The target was a Sinorhizobium transcription factor of the ArsR/SmtB family, or possibly one domain of it. Proteins of this family typically recognize DNA through a winged helix-turn-helix fold.

Target sequence: METSFDVGHASHALGAMAHAHRLLILELLLEREWSVGTLAVRVGLRQATLSQHLAKLRVAGVVQYRREAQTVLYSCRSDFVVRIMDALKKTSMRRC

The site spanned a helical face, running from target Gln47 to Val59, and neighboring strands carrying Tyr65, Arg67, Val72 and Tyr74. It mixed basic side chains with hydroxyls and small nonpolar patches. The binder was a three-helix miniprotein of 63 residues.

Starting design: SLKDEIEERLYKIYGDDAEGGADEFLEFVRNSIKSAKSEEELLEKVNEYLEEAEEAKKEFENQ

Predicted starting complex, target first:
Amino acid sequence: METSFDVGHASHALGAMAHAHRLLILELLLEREWSVGTLAVRVGLRQATLSQHLAKLRVAGVVQYRREAQTVLYSCRSDFVVRIMDALKKTSMRRC
Amino acid sequence: SLKDEIEERLYKIYGDDAEGGADEFLEFVRNSIKSAKSEEELLEKVNEYLEEAEEAKKEFENQ
Repeated sequence: METSFDVGHASHALGAMAHAHRLLILELLLEREWSVGTLAVRVGLRQATLSQHLAKLRVAGVVQYRREAQTVLYSCRSDFVVRIMDALKKTSMRRC
Repeated sequence: SLKDEIEERLYKIYGDDAEGGADEFLEFVRNSIKSAKSEEELLEKVNEYLEEAEEAKKEFENQ
């Protein structure tokens, strides 16, 4: 059992995750790196709108990016996100 | 200058942690240079991007 639980950190991360598009983005970023342009097409968003979602996720510390030449590549390797997404998958298809 | 105006808009949109937003914007600009037929069209694409980012920021502030 963990000896501490930071409610503020958890609340901040969950708040950043609390949007349909951001959950889809996180699912994709857990699978592999994506360029901003290809991710925008994949989730069906204009690139500037995707950028704002990525900003909320980045500020919360649940995604990161790296530069590869002139391309920005995002990914998610947050264990917190993995565990929350797993829990949602186990319960999101069920009522009650 | 145009550069200064764009930098100010990016800081307004992304705040003190604007590096990521700026990197994404520069990628958009580089791609737009490849497709734009004129400087005027490029500036239109850039302004549309910034306007959409500003609008999305306002919408997401209530989430």

All structures and binding outcomes here were computational predictions, not experimental measurements. Substitutions were made in the binder, each time on the current lead, which at first was the starting design.

The first variant changed glycine 21 to alanine, aspartate 23 to asparagine and alanine 53 to isoleucine, and was far less likely to bind, by the model. No reliable complex emerged. Asp23, on helix 2, had hydrogen-bonded to target Tyr65 and paired with target Arg67, a salt bridge that neutral asparagine cannot form. The other substitutions added bulk close to the target, so any of the three could have been responsible.

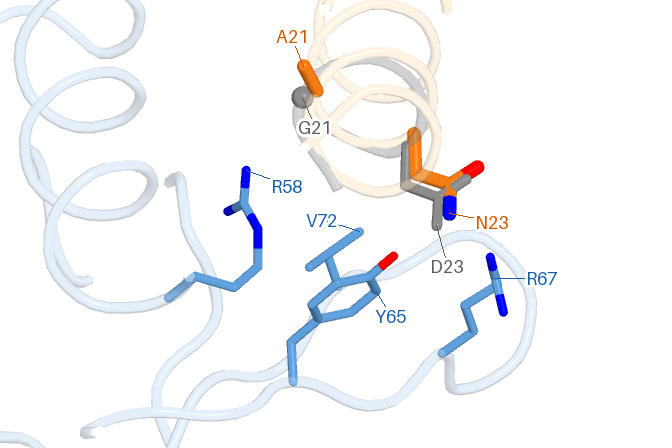
Asn23 and Ala21 are overlaid on the earlier pose near target Arg58, Tyr65 and Arg67, with old side chains gray, new ones orange and target residues blue. These views use one predicted model apiece and draw its polar contacts as dashes; only those that persist from model to model count as bonds in the text.

With aspartate 17 to phenylalanine, glutamate 24 to aspartate and glutamate 27 to alanine, computed binding went down. Phe17, in a loop, reached target Val59. Asp24 kept the glutamate's bonds to target Ser51, Arg58 and Tyr74, though it lost Val36. Ala27 gave up both the packing against target Thr71 and a hydrogen bond to the Val72 backbone, plausibly the larger cost.

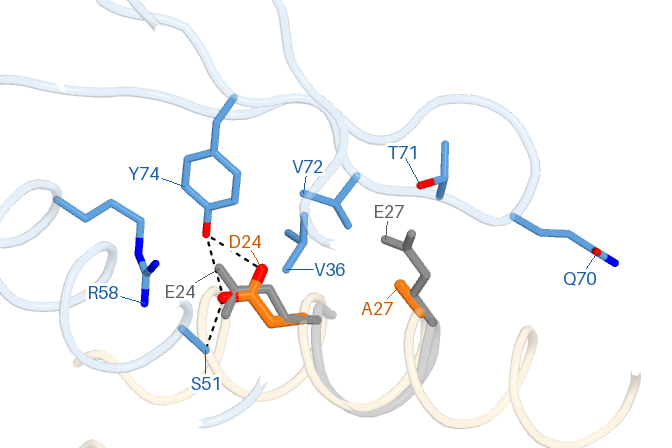
Asp24 and Ala27 are shown with target Ser51, Arg58, Thr71, Val72 and Tyr74.

Glycine 20 to alanine, arginine 30 to leucine and glutamate 52 to glutamine together scored far below the current lead. The model could not place this binder with confidence. Arg30 had hydrogen-bonded to the backbone of target Gln70, while Glu52, on helix 3, had engaged target Arg46 and Thr49. Leucine has no side-chain donor and glutamine no charge, so two polar links were at risk.

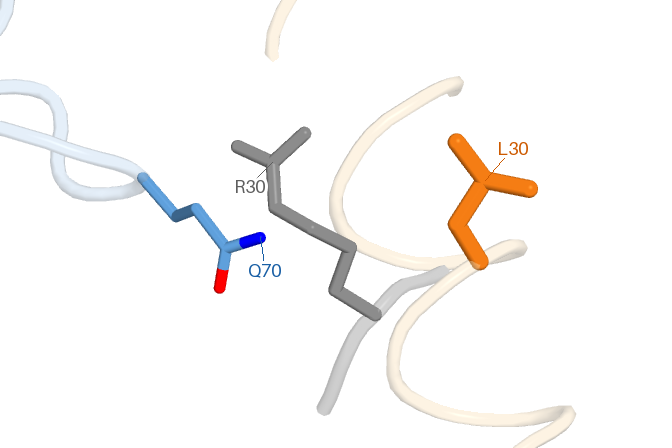
Leu30 is superimposed on the earlier pose beside target Gln70.

Predicted affinity was also much lower for arginine 30 to alanine with glutamate 52 to arginine, and the docking was again uncertain. Alanine removed most of the side chain that had lain against target Gln70. The charge reversal would have set an arginine opposite target Arg46, probably turning attraction into repulsion.

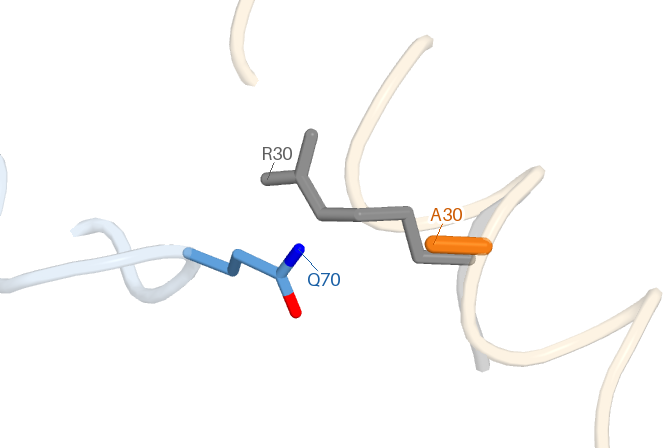
Ala30 is placed in the earlier pose next to target Gln70.

Changing tyrosine 14 to serine and aspartate 23 to leucine was expected to hurt badly. No dependable pose was found. Tyr14 had reached from helix 1 to hydrogen-bond with target Ser51 and rest on Ala55, a distance serine is probably too short to span. Leucine could replace neither of Asp23's polar bonds.

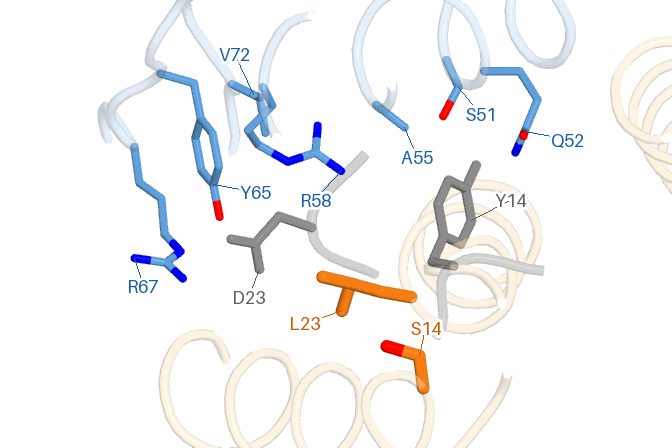
Ser14 and Leu23 are laid onto the earlier pose among target Ser51, Ala55, Tyr65 and Arg67.

Next came tyrosine 14 to histidine and glycine 20 to proline, and computed binding fell steeply. Without a trustworthy complex, the cause could only be inferred. Histidine has a polar ring but less reach toward target Ser51, and proline may have distorted helix 2 where it passed target Arg58 and Tyr65.

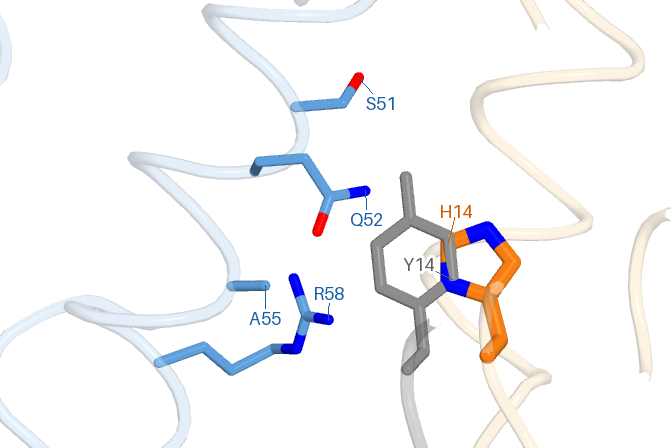
His14 is shown with target Ser51, Gln52, Ala55 and Arg58.

The variant carrying aspartate 17 to serine, glutamate 27 to tyrosine and tyrosine 49 to histidine was much less likely to bind, by the model. Ser17 hydrogen-bonded to target Arg58, and Tyr27 spread over target Arg67 and Ala69 through Val72, but without the glutamate's backbone bond. His49 lost the tyrosine's packing on target Gln47 and Ala48, and the unchanged binder Tyr14 came away from target Ser51 and Ala55. The new contacts apparently could not offset these losses.

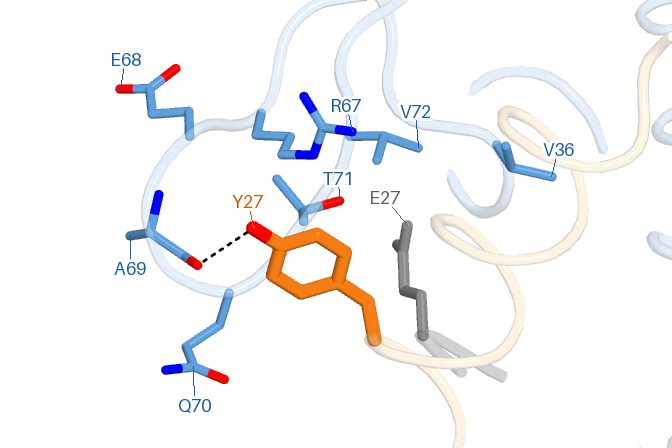
Tyr27 is drawn with target Val36 and the stretch from Arg67 to Val72.

Tyrosine 14 to isoleucine, glutamate 24 to aspartate and glutamine 63 to methionine scored below the current lead by a wide margin. The binding mode was unresolved. Asp24 had already appeared in a docked complex, and the terminal Gln63 had only grazed the target. That pointed toward Ile14, which has no hydroxyl to offer target Ser51.

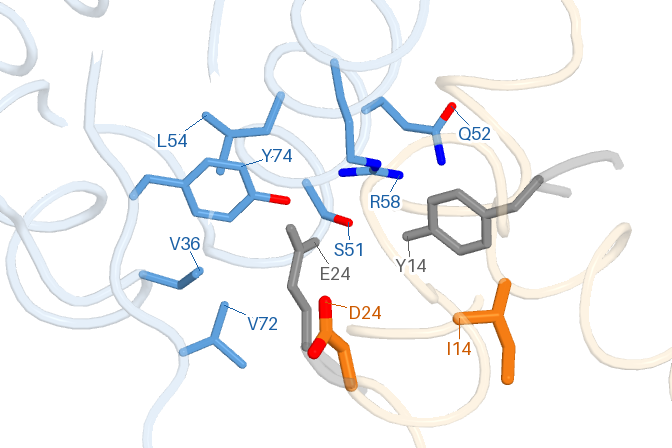
Ile14 and Asp24 are overlaid on the earlier pose near target Ser51, Arg58 and Tyr74.

With glutamate 7 to leucine, glutamate 24 to aspartate and arginine 30 to tyrosine, predicted affinity was higher, and all three were carried forward. Position 7 stayed clear of the target. Asp24 held target Ser51, Arg58 and Tyr74 with a shorter, less flexible side chain, and Tyr30 lay against target Gln70 without the arginine's hydrogen bond. Binder Glu27 gained a bond to the backbone of target Gly37, and binder Tyr14 now touched target Gln52. Helix 2 may have seated better, though no one substitution could be credited.

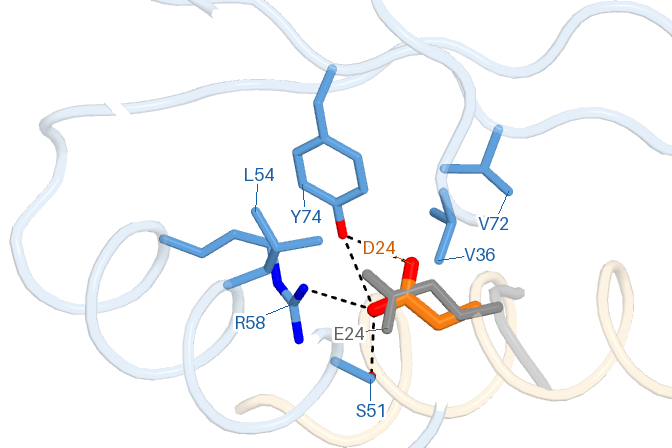
Asp24 is shown amid target Val36, Ser51, Arg58 and Tyr74.

Isoleucine 13 to leucine with phenylalanine 60 to isoleucine was expected to help, and this variant became the current lead. Position 13 still only brushed target Gln52. Ile60 covered target Gln52, His53 and Lys56 just as the ring had, while binder Ala56 gained contact with target Thr49 and binder Gln63 lost a hydrogen bond to target Arg22. A smaller side chain perhaps let helix 3 settle closer, but the contacts hardly explained the gain.

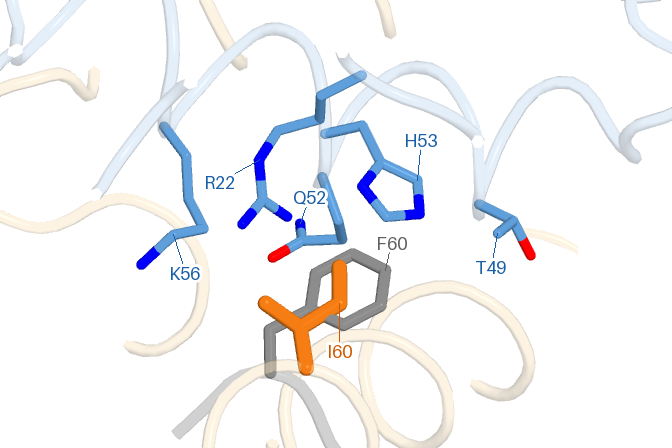
Ile60 is shown against target Gln52, His53 and Lys56.

Computed binding dropped sharply with leucine 13 to asparagine, tyrosine 14 to alanine and glutamate 27 to glutamine. Asn13 made no lasting contact. Ala14 surrendered the tyrosine's hydrogen bonds to target Ser51 and Gln52 and its packing on Ala55. Gln27 kept the bond to the target Val72 backbone but lost the one to Gly37, where a carboxylate is probably the better acceptor.

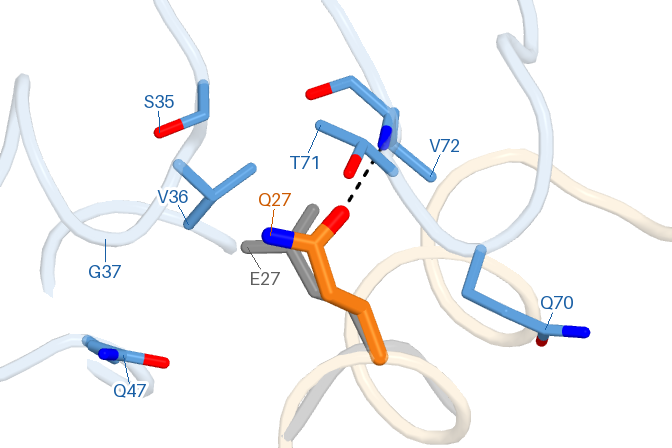
Gln27 is drawn with target Val36, Gly37, Thr71 and Val72.

The pair aspartate 17 to methionine and lysine 57 to histidine scored below the current lead. By this stage Asp17 had formed a salt bridge with target Arg58 and packed on Val59, and methionine did neither. His57 hydrogen-bonded to target Gln52, where the lysine had simply packed, but that seemed too little to repay the lost charge pair.

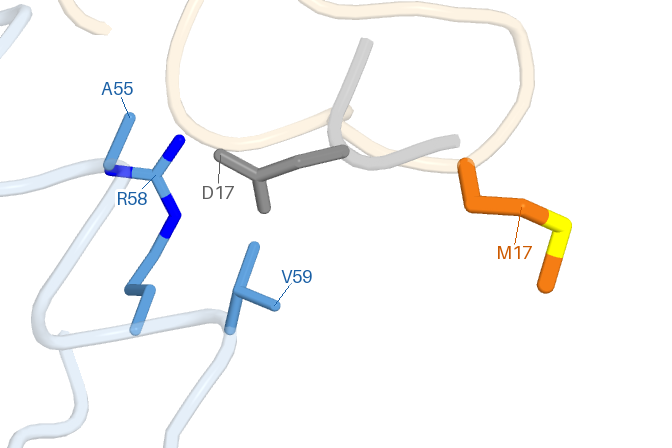
Met17 is shown near target Ala55, Arg58 and Val59.

Glycine 20 to valine, aspartate 24 to glutamate and isoleucine 60 to phenylalanine gave a lower predicted affinity. The two reversions largely preserved their contacts, and Val20 packed against target Arg58 and Tyr65. However, binder Asp23 lost its hydrogen bond to target Tyr65, binder Asp17 left target Val59, and binder Tyr14 no longer packed on target Gln52. Three larger side chains may have nudged the neighboring residues out of place.

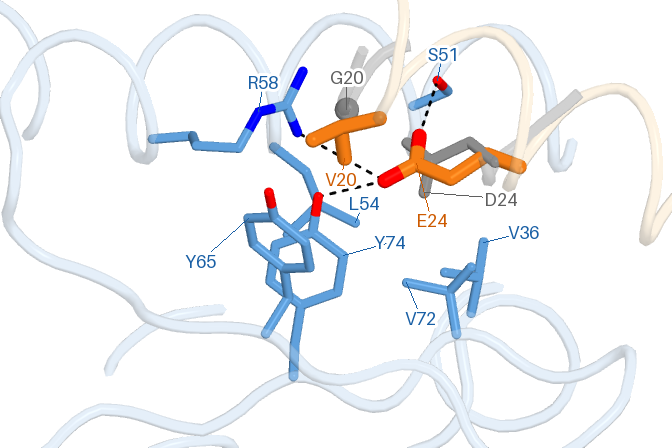
Glu24 and Val20 are shown with target Ser51, Arg58, Tyr65 and Tyr74.

Combining aspartate 24 to glutamine, tyrosine 49 to asparagine and glutamate 52 to aspartate made the design far less likely to bind, by the model. Gln24 hydrogen-bonded to target Arg58 and Tyr74 but lost the salt bridge and Ser51. Asn49 retained only a glancing contact with target Ala48, and binder Tyr14 lost its hold on the target helix. Asp52 still paired with target Arg46, so the other two substitutions looked the likelier causes.

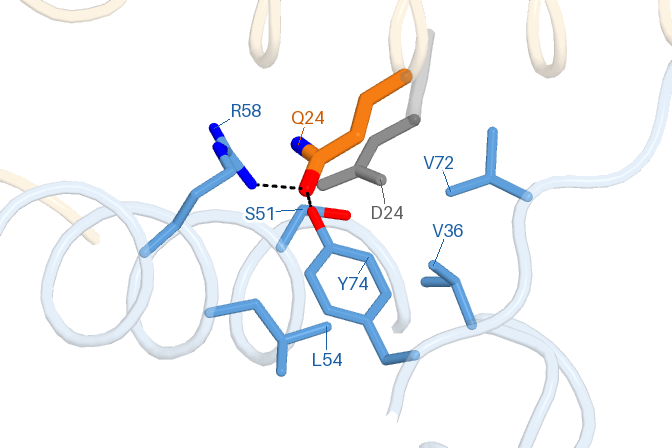
Gln24 is drawn among target Ser51, Arg58 and Tyr74.

For isoleucine 33 to lysine, glutamate 52 to aspartate and alanine 53 to glycine, computed binding went up, making this variant the current lead. Position 33 lay outside the interface, and position 53 only skimmed target Ala48 and Gln52. Asp52 kept the salt bridge to target Arg46 and added packing against it, which suggested a snugger charge pair. Binder Tyr14 traded its contacts with target Gln52 for packing on Ser51.

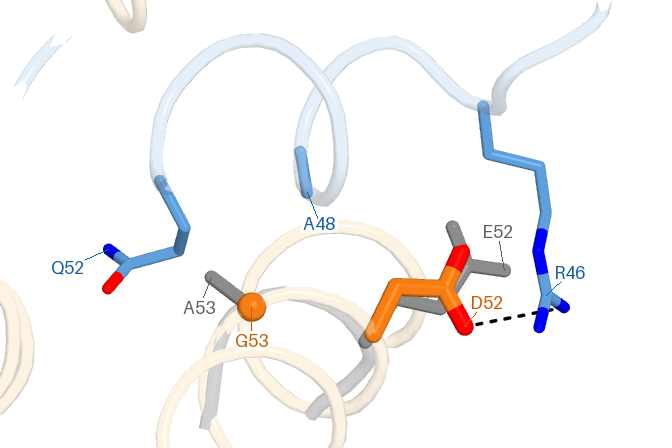
Asp52 and Gly53 are shown with target Arg46, Ala48 and Gln52.

Glutamate 8 to serine, asparagine 47 to glutamate and glycine 53 to alanine left predicted affinity essentially unchanged, and were not kept. Binder positions 8 and 47 made no stable contact, and Ala53 touched the target as lightly as glycine had. Binder Tyr14 shifted back toward target Gln52. Unless effects cancelled, the glycine had contributed little to the preceding gain.

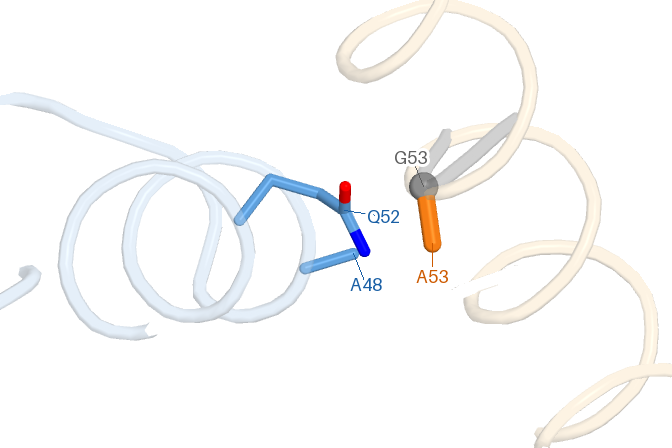
Ala53 is shown beside target Ala48 and Gln52.

Aspartate 24 to alanine, glutamate 27 to tyrosine and lysine 57 to methionine were together expected to hurt greatly. Ala24 abandoned the bonds to target Ser51, Arg58 and Tyr74. Tyr27 packed on target Val36, Gly37 and Thr71 but made neither backbone hydrogen bond, and binder Phe28 lost target Gln47. Position 57 remained peripheral, so removing two well-connected carboxylates was the probable cause.

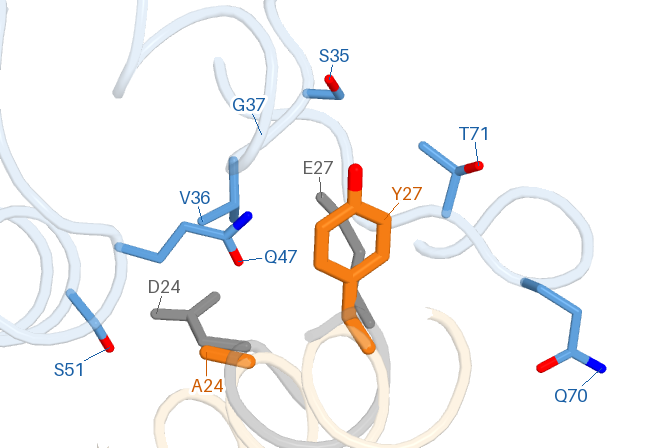
Ala24 and Tyr27 are drawn with target Val36, Gly37, Ser51 and Thr71.

The best design overall was therefore the variant that introduced Lys33, Asp52 and Gly53, having inherited Leu7, Leu13, Asp24, Tyr30 and Ile60. Its predicted binding was far above that of the start, and its interface was modelled with confidence.

Final design: SLKDEILERLYKLYGDDAEGGADDFLEFVYNSKKSAKSEEELLEKVNEYLEDGEEAKKEIENQ

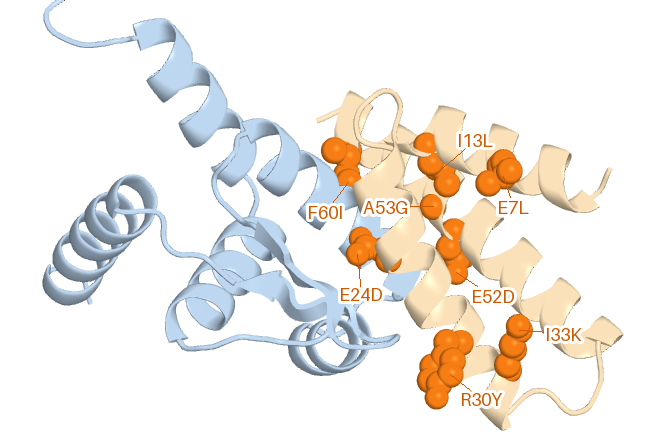
The final complex is shown with the target pale blue, the binder pale orange and side chains that differ from the start as orange spheres.

Taken together, the predictions favored a binder that met this target's arginines with acids: Asp17 and Asp24 for target Arg58, Asp23 for Arg67, and Asp52 for Arg46. Binder Asp24 also tied together target Ser51 and Tyr74, while binder Glu27 reached the target backbone at Gly37 and Val72. Around these, the model preferred tyrosine at binder position 14 against target Ser51 and Ala55, at 49 over target Gln47 and Ala48, and at 30 beside target Gln70. It also favored a compact hydrophobic residue at binder position 60, facing target Gln52, His53 and Lys56.

The changes to avoid, by the same predictions, were neutralizing or reversing those acids, replacing Tyr14 or Tyr49 with smaller residues, and enlarging Gly20. Extra packing did not appear to compensate for lost polar bonds. Because every variant combined substitutions, these preferences rested on recurring patterns rather than on tests of single residues.